The surface covered by this nanobody (VHH), on a bacterial glycoside hydrolase family protein, consisted of a largely hydrophobic loop, its flanking helices and an arginine from a second loop.

Target sequence: MLSKKLVRYANSAVSCIYVPISAKMLASFIDFNYNVGEYRFCHSSTVELLNKREYEAACEGMRKYTLSG

Starting nanobody sequence: EVQLVESGGGLVQPGGSLRLSCAASGRTSGVIGKGWYRQAPGKGRELVAGISVLGGTTGYADSVKGRFTISRDNAKNTLYLQMNSLRPEDTAVYYCAFPLVNLDLDDDEPKDYWGQGTLVTVSS

Folding the sequences together gives this model.
């Protein structure tokens, strides 16, 4: 059972997305959102590219953020 | 399964307006967003407008900002696109799409539901 905090971060991560995503992508976005917060996640180049269905570019940008901390 | 049916397309003069509707039926669990796309003859399908389910976040293609408005009526399970100040370059088949979170861990394919499309022709 997911904690209330994890559910909140999952809902927050998809709150600004209107394109299809996989379970693996969702998990990565929850982690990203947890580390930078909803405002920064939703205004990131990752989400901008994602919402244009530019999945490869969005994933590369996300790796930059998660690897850098 | 979700079934999507677009309506409201037609012939309109430049400067005119149309309102497209996308009626949804069936189970919508897993849907995280709703969007309008269009495909002009000989071109690829492009995003026109999107709206997220949980946050209501909207986005628009630069070519339609200020002229088109996406909205929804959750009680009627209907997505709308209000198109104002129409131009000949807006001529296209318009599709609605309901994107999902694909929870199949063995399948990385993004999944969404699509309608059949409704034709909008902007011409004198």
């Amino acid at each position: 059972m997911l904690s209330k905090k994890l559910v909140r971060y999952a809902n927050s991560a998809v709150s600004c997305i209107y394109v299809p995503i996989s379970a693996k992508m969702l998990a990565s976005f929850i982690d990203f959102n947890y580390n930078v917060g909803e405002y920064r996640f939703c205004h990131s180049s990752t989400v901008e590219l994602l919402n244009k269905r530019e999945y490869e570019a969005a994933c590369e940008g996300m790796r930059k953020y998660t690897l850098s901390g | 399964e979700v079934q999507l049916v677009e309506s409201g397309g037609g012939l309109v003069q430049p400067g005119g307006s149309l309102r497209l509707s996308c009626a949804a039926s069936g189970r919508t669990s897993g849907v995280i967003g709703k969007g309008w796309y269009r495909q002009a003859p000989g071109k690829g399908r492009e995003l026109v407008a999107g709206i997220s389910v949980l946050g209501g976040t909207t986005g628009y293609a630069d070519s339609v900002k200020g002229r088109f408005t996406i909205s929804r009526d959750n009680a009627k399970n209907t997505l709308y696109l209000q198109m104002n100040s129409l131009r000949p370059e807006d001529t296209a088949v318009y599709y609605c799409a309901f994107p999902l979170v694909n929870l199949d861990l063995d399948d990385d394919e993004p999944k969404d539901y699509w309608g059949q499309g409704t034709l909008v022709t902007v011409s004198s």

All structures and binding effects were computed, not measured. Residues were numbered sequentially along each chain, without an antibody numbering scheme. Each step modified the best design so far, called the parent.

Initially, the binder's CDR1 touched target Val14 and Ile21, while CDR2 lay against target Asn11 and Val14 to Cys16. CDR3 followed the target from Tyr18 to Leu26 and formed salt bridges with its Lys24 and Arg53.

With V101I in CDR3, binding was predicted to be comparable to the parent's. Both valine and isoleucine packed against target Ile21 and Leu26, so the extra carbon found no new partner. The parent was retained.

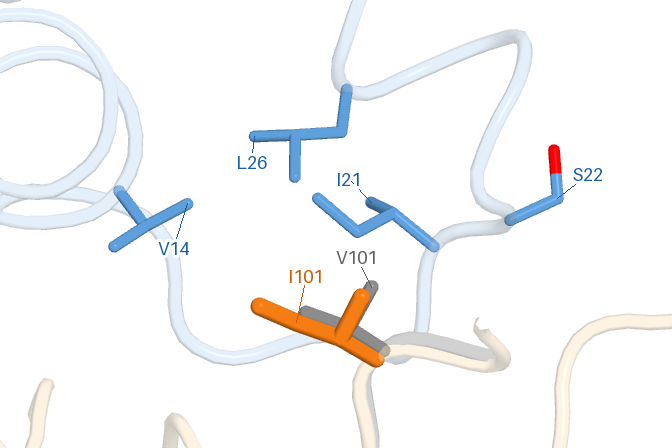
V101I beside target Val14, Ile21, Ser22 and Leu26, with the old side chain gray, the new one orange and target residues blue. Each close-up shows one of several predicted models, with close polar atoms joined by dashes; some don't hold up in repeat predictions, and the text doesn't count them.

Following V101Y, the target was expected to be bound less well than by the parent. Valine had rested on target Ile21 and Leu26, whereas the tyrosine variant could not be placed reliably and was dropped. Since isoleucine was tolerated, the ring's bulk or its hydroxyl may have suited this aliphatic patch poorly.

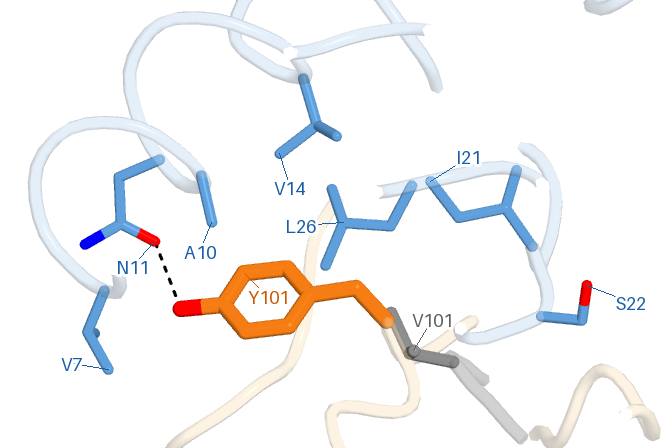
V101Y among target residues including Ala10, Val14, Ile21 and Leu26.

The pair G50P and L103M was computationally classed as strongly affinity-reducing and was discarded. Binder Gly50 in CDR2 had only grazed target Tyr18, as binder Leu103 in CDR3 had grazed target Ala23, and the variant had no dependable pose. Proline may have distorted the strand leading into CDR2, but neither substitution was tested alone.

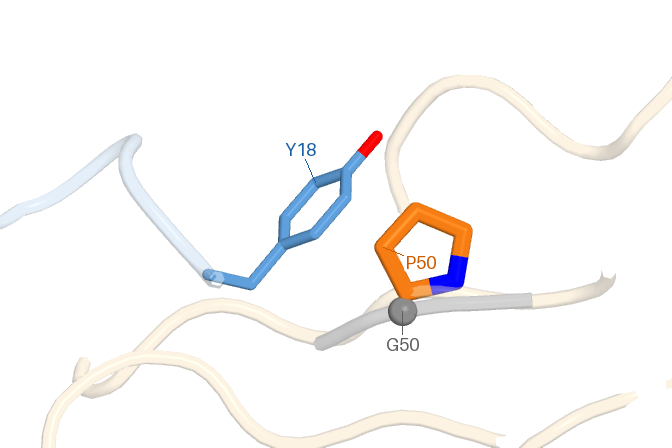
G50P near target Tyr18, with the variant laid onto the parent's pose.

The binder carrying K34M in CDR1 roughly matched the parent in modelled binding. Lysine and methionine alike scarcely reached target Tyr18, suggesting that the charge mattered little. Binder Asp108 gained packing against target Lys24, but the parent stayed unchanged.

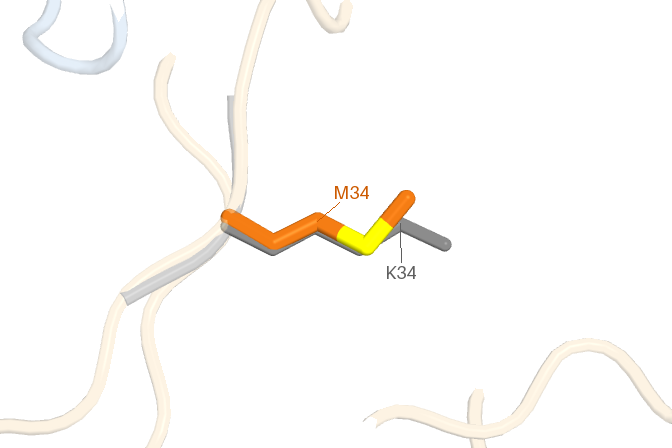
K34M, with no target residue close enough to be drawn.

The affinity of the variant with L54I and P110D was estimated to be lower than the parent's. Binder Leu54 in CDR2 had packed against target Asn11 and Val14, and binder Pro110 in CDR3 against target Pro20 and Tyr55. The new arrangement was uncertain. Altered branching or a charge replacing a packed ring could have been responsible, and neither substitution was kept.

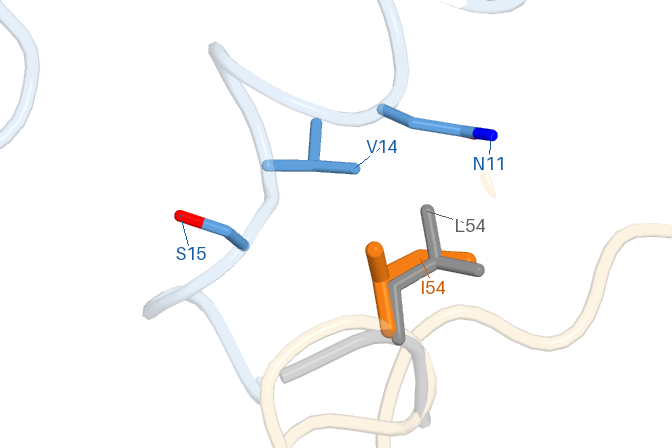
L54I beside target Asn11, Val14 and Ser15.

Following S52Q in CDR2, the nanobody was predicted to bind far more weakly. Serine had hydrogen-bonded to the backbone of target Ser15 and lain against target Cys16. The variant gave no trustworthy pose and was rejected. Glutamine can also form hydrogen bonds, but was probably too long for so close an approach.

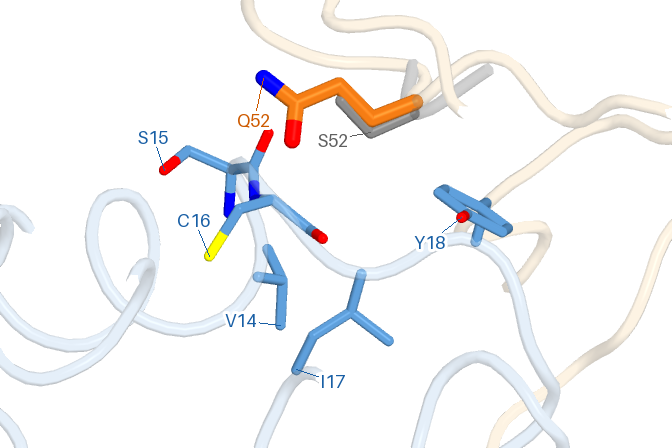
S52Q laid onto the parent's pose, beside target Val14 to Tyr18.

With D112E in CDR3, binding was predicted to be better, and this variant became the parent. Glutamate, like aspartate, packed against target Pro20 and formed a salt bridge with target Arg53, while binder Asp108 lost its salt bridge to target Lys24. These contacts did not explain the gain.

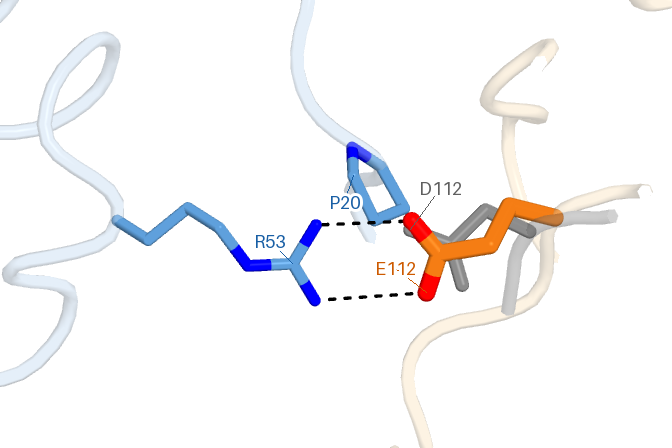
D112E beside target Pro20 and Arg53.

Following G55K and V101I, the target was expected to be bound better than by the parent. Binder Gly55 in CDR2 had by then no steady contact. Lys55 packed against target Ser15, restored the starting backbone hydrogen bond to it, and formed a salt bridge with target Glu38. Binder Leu54 gained packing against target Asn11 and Ser15, while Ile101 kept valine's partners, target Ile21 and Leu26. Because V101I alone had been neutral, lysine and its charge pairing were the likelier cause, although that test used an earlier parent. Both substitutions were carried forward.

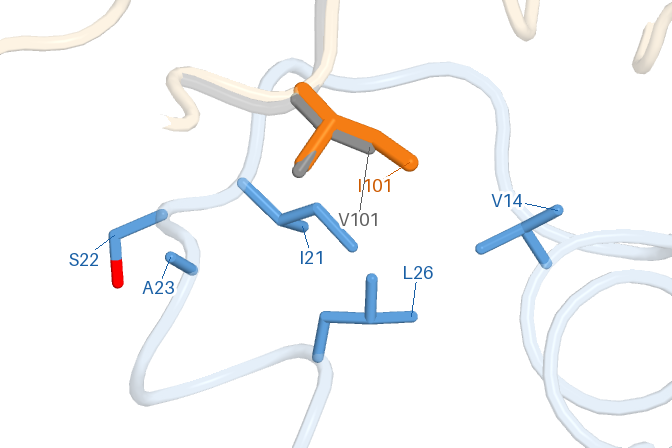
V101I near target Val14, Ile21, Ser22, Ala23 and Leu26.

The computed effect of G33W in CDR1 was strongly affinity-reducing. Glycine had lain just within reach of target Ile17 and Tyr18, and no reliable placement emerged with tryptophan. The indole probably lacked room beside the target loop, and glycine was retained.

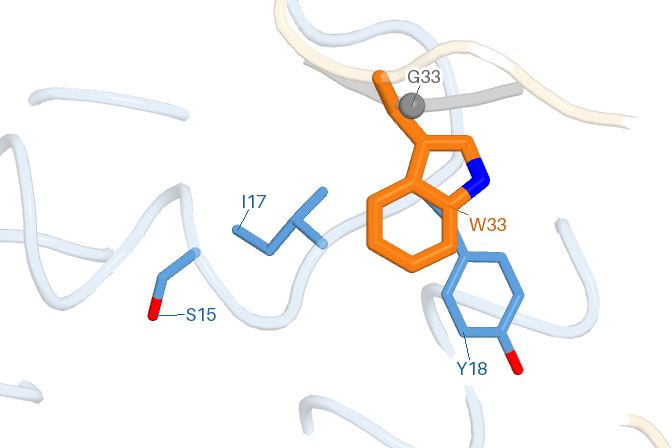
G33W beside target Ser15, Ile17 and Tyr18.

The binder carrying G50N and L54G underperformed the parent in predicted binding and was set aside. Binder Asn50 packed against target Tyr18, which glycine had only brushed, but Gly54 lost leucine's contacts with target Asn11 and Ser15. Binder Ser52 gave up its hydrogen bond to target Ser15 and its packing against target Cys16, meeting target Tyr18 instead. Binder Ile32 exchanged target Ile21 for Ile17, to which binder Gly33 gained a backbone hydrogen bond. The losses apparently outweighed the gains, though the two substitutions could not be separated.

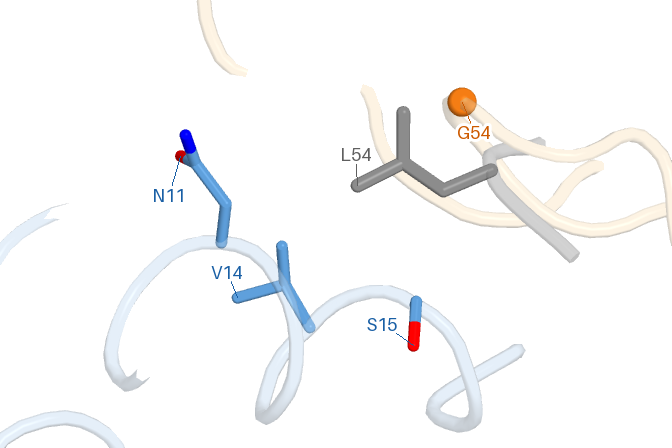
L54G beside target Asn11, Val14 and Ser15.

The L54N variant's affinity was estimated to be lower than the parent's. Asparagine still touched target Ser15, but replaced leucine's packing against target Asn11 with a hydrogen bond to its backbone. That bond may not have repaid the cost of desolvating an amide and losing nonpolar contact, so leucine stayed.

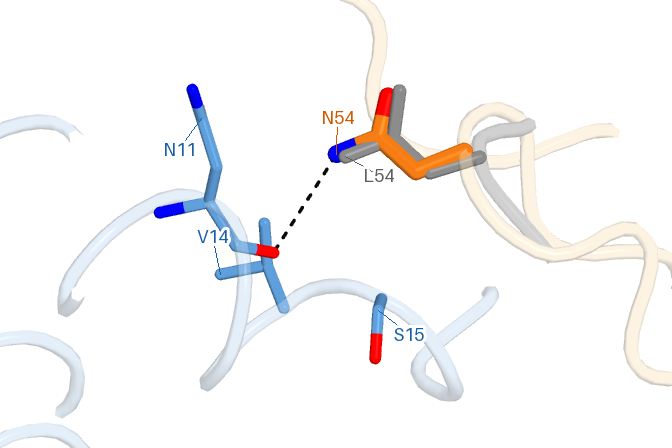
L54N beside target Asn11, Val14 and Ser15.

Following G59D in CDR2, modelled binding was far weaker. Glycine had made only marginal contact with target Tyr18, and the variant's position was unresolved. A carboxylate may have been crowded or poorly solvated beside that ring. The substitution was dropped.

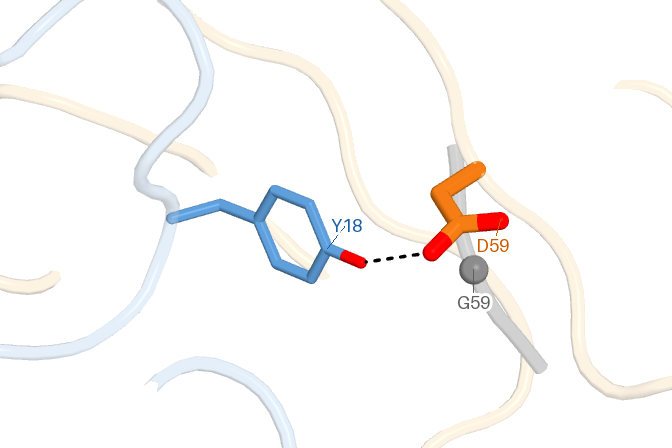
G59D near target Tyr18.

With S52Y, binding was predicted to be much poorer. The parent's serine bonded to the backbone of target Ser15 and packed against target Cys16, whereas tyrosine yielded no credible pose. Together with S52Q, this suggested a site with room only for a small side chain, and serine was kept.

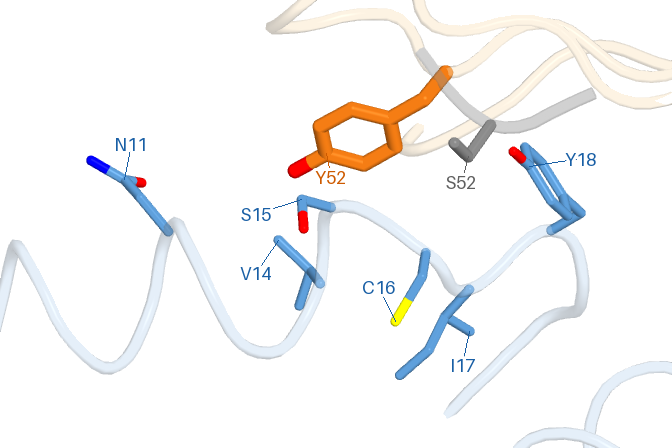
S52Y beside target Asn11 and Val14 to Tyr18.

Following E112V, the target was expected to be bound better, and the variant became the parent. Valine kept the packing against target Pro20 but lost the salt bridge to target Arg53. That arginine also lost its hydrogen bond to binder Tyr37 and gained contact with binder Leu47, both framework residues. Binder Lys55 added packing against target Glu38 and Cys42, while target Ile21 lost its backbone bond to binder Leu100 and its contact with binder Ile101. The salt bridge thus appeared dispensable, and a nonpolar neighbor may have suited the proline better, although the wider rearrangement left the cause uncertain.

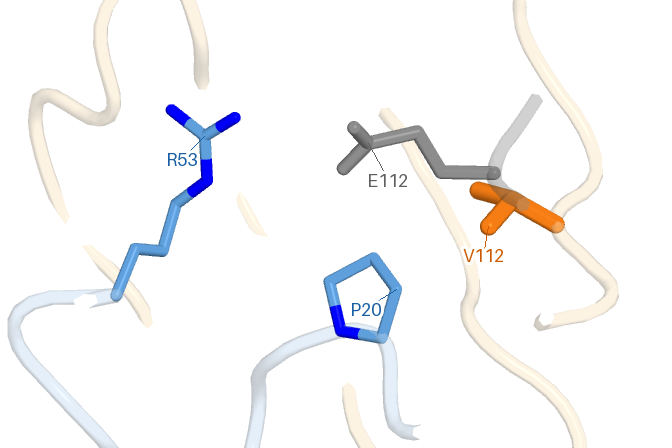
E112V beside target Pro20 and Arg53.

I32Y in CDR1 was predicted to be affinity-enhancing and was carried forward. In the parent, isoleucine had packed only against target Val14. Tyrosine kept that contact, added target Ile17 and Val19, and hydrogen-bonded to the backbone of target Val19 and Ile21. A ring tipped with a hydroxyl plausibly suited a loop offering both nonpolar side chains and available backbone groups. Binder Ile101 also gained contact with target Val14, and binder Leu103 with target Leu6.

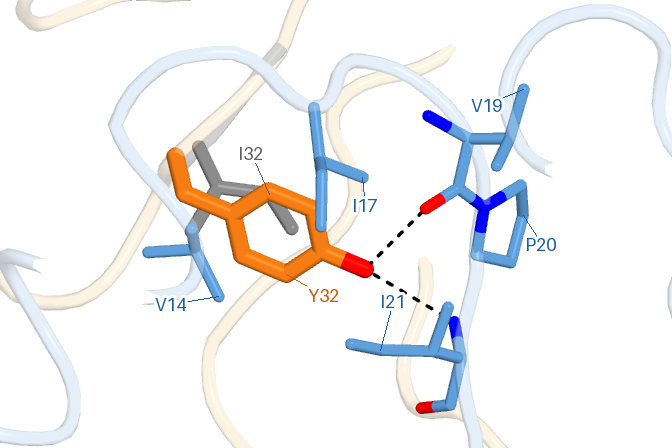
I32Y among target Val14, Ile17, Val19, Pro20 and Ile21.

Carrying K34M in this background, the binder approximately matched the parent in computed binding. As before, either side chain only skimmed target Tyr18, consistent with a minor role at the interface. Lysine was retained.

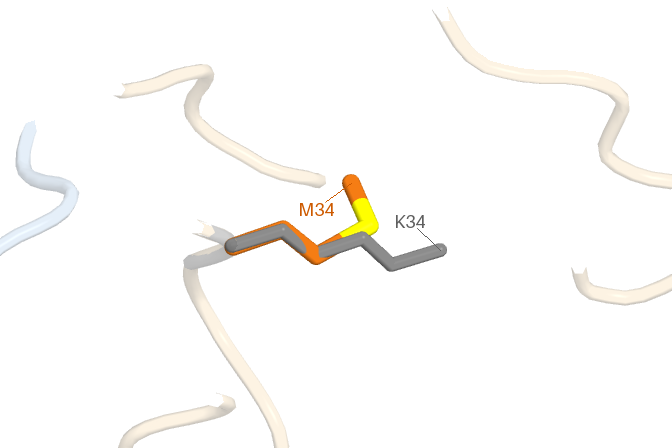
K34M, with no target residue near enough to appear.

The best design combined I32Y, G55K, V101I and D112V, the last reached through glutamate. Its predicted binding was far better than that of the starting nanobody, and its interface was modelled with confidence.

Final sequence: EVQLVESGGGLVQPGGSLRLSCAASGRTSGVYGKGWYRQAPGKGRELVAGISVLKGTTGYADSVKGRFTISRDNAKNTLYLQMNSLRPEDTAVYYCAFPLINLDLDDDEPKVYWGQGTLVTVSS

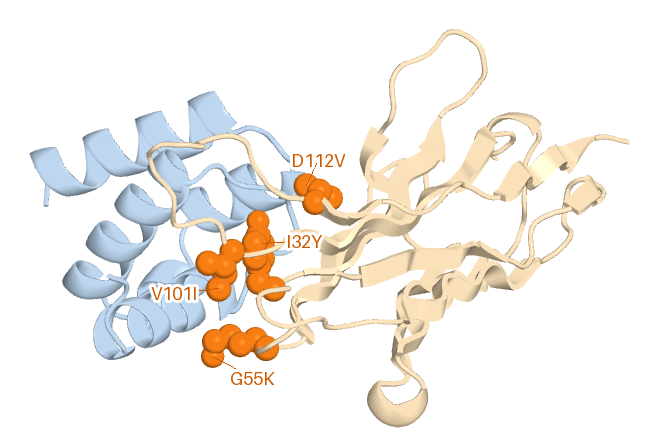
The final complex, with the target pale blue, the binder pale orange and side chains differing from the start as orange spheres.

Overall, the predictions favored a binder that covered the target's hydrophobic loop while hydrogen-bonding to its backbone. In CDR1, Tyr32 did both. In CDR2, they favored a small Ser52 bonded to target Ser15, a nonpolar Leu54 against the target helix and, probably, a positive Lys55 facing target Glu38. In CDR3, they favored valine or isoleucine over tyrosine at position 101, and valine over either acid at position 112. Binder Pro99 and Pro110 joined that valine around target Pro20, while binder Leu103 covered target Leu2, Leu6, Ala10 and Leu26.

The predictions disfavored large side chains at binder positions 33 and 52, aspartate at 59, and trading leucine's packing for a polar contact at 54. Substitutions at binder positions 50, 103 and 110 were tried only in pairs that fared worse, so the evidence against each was weaker.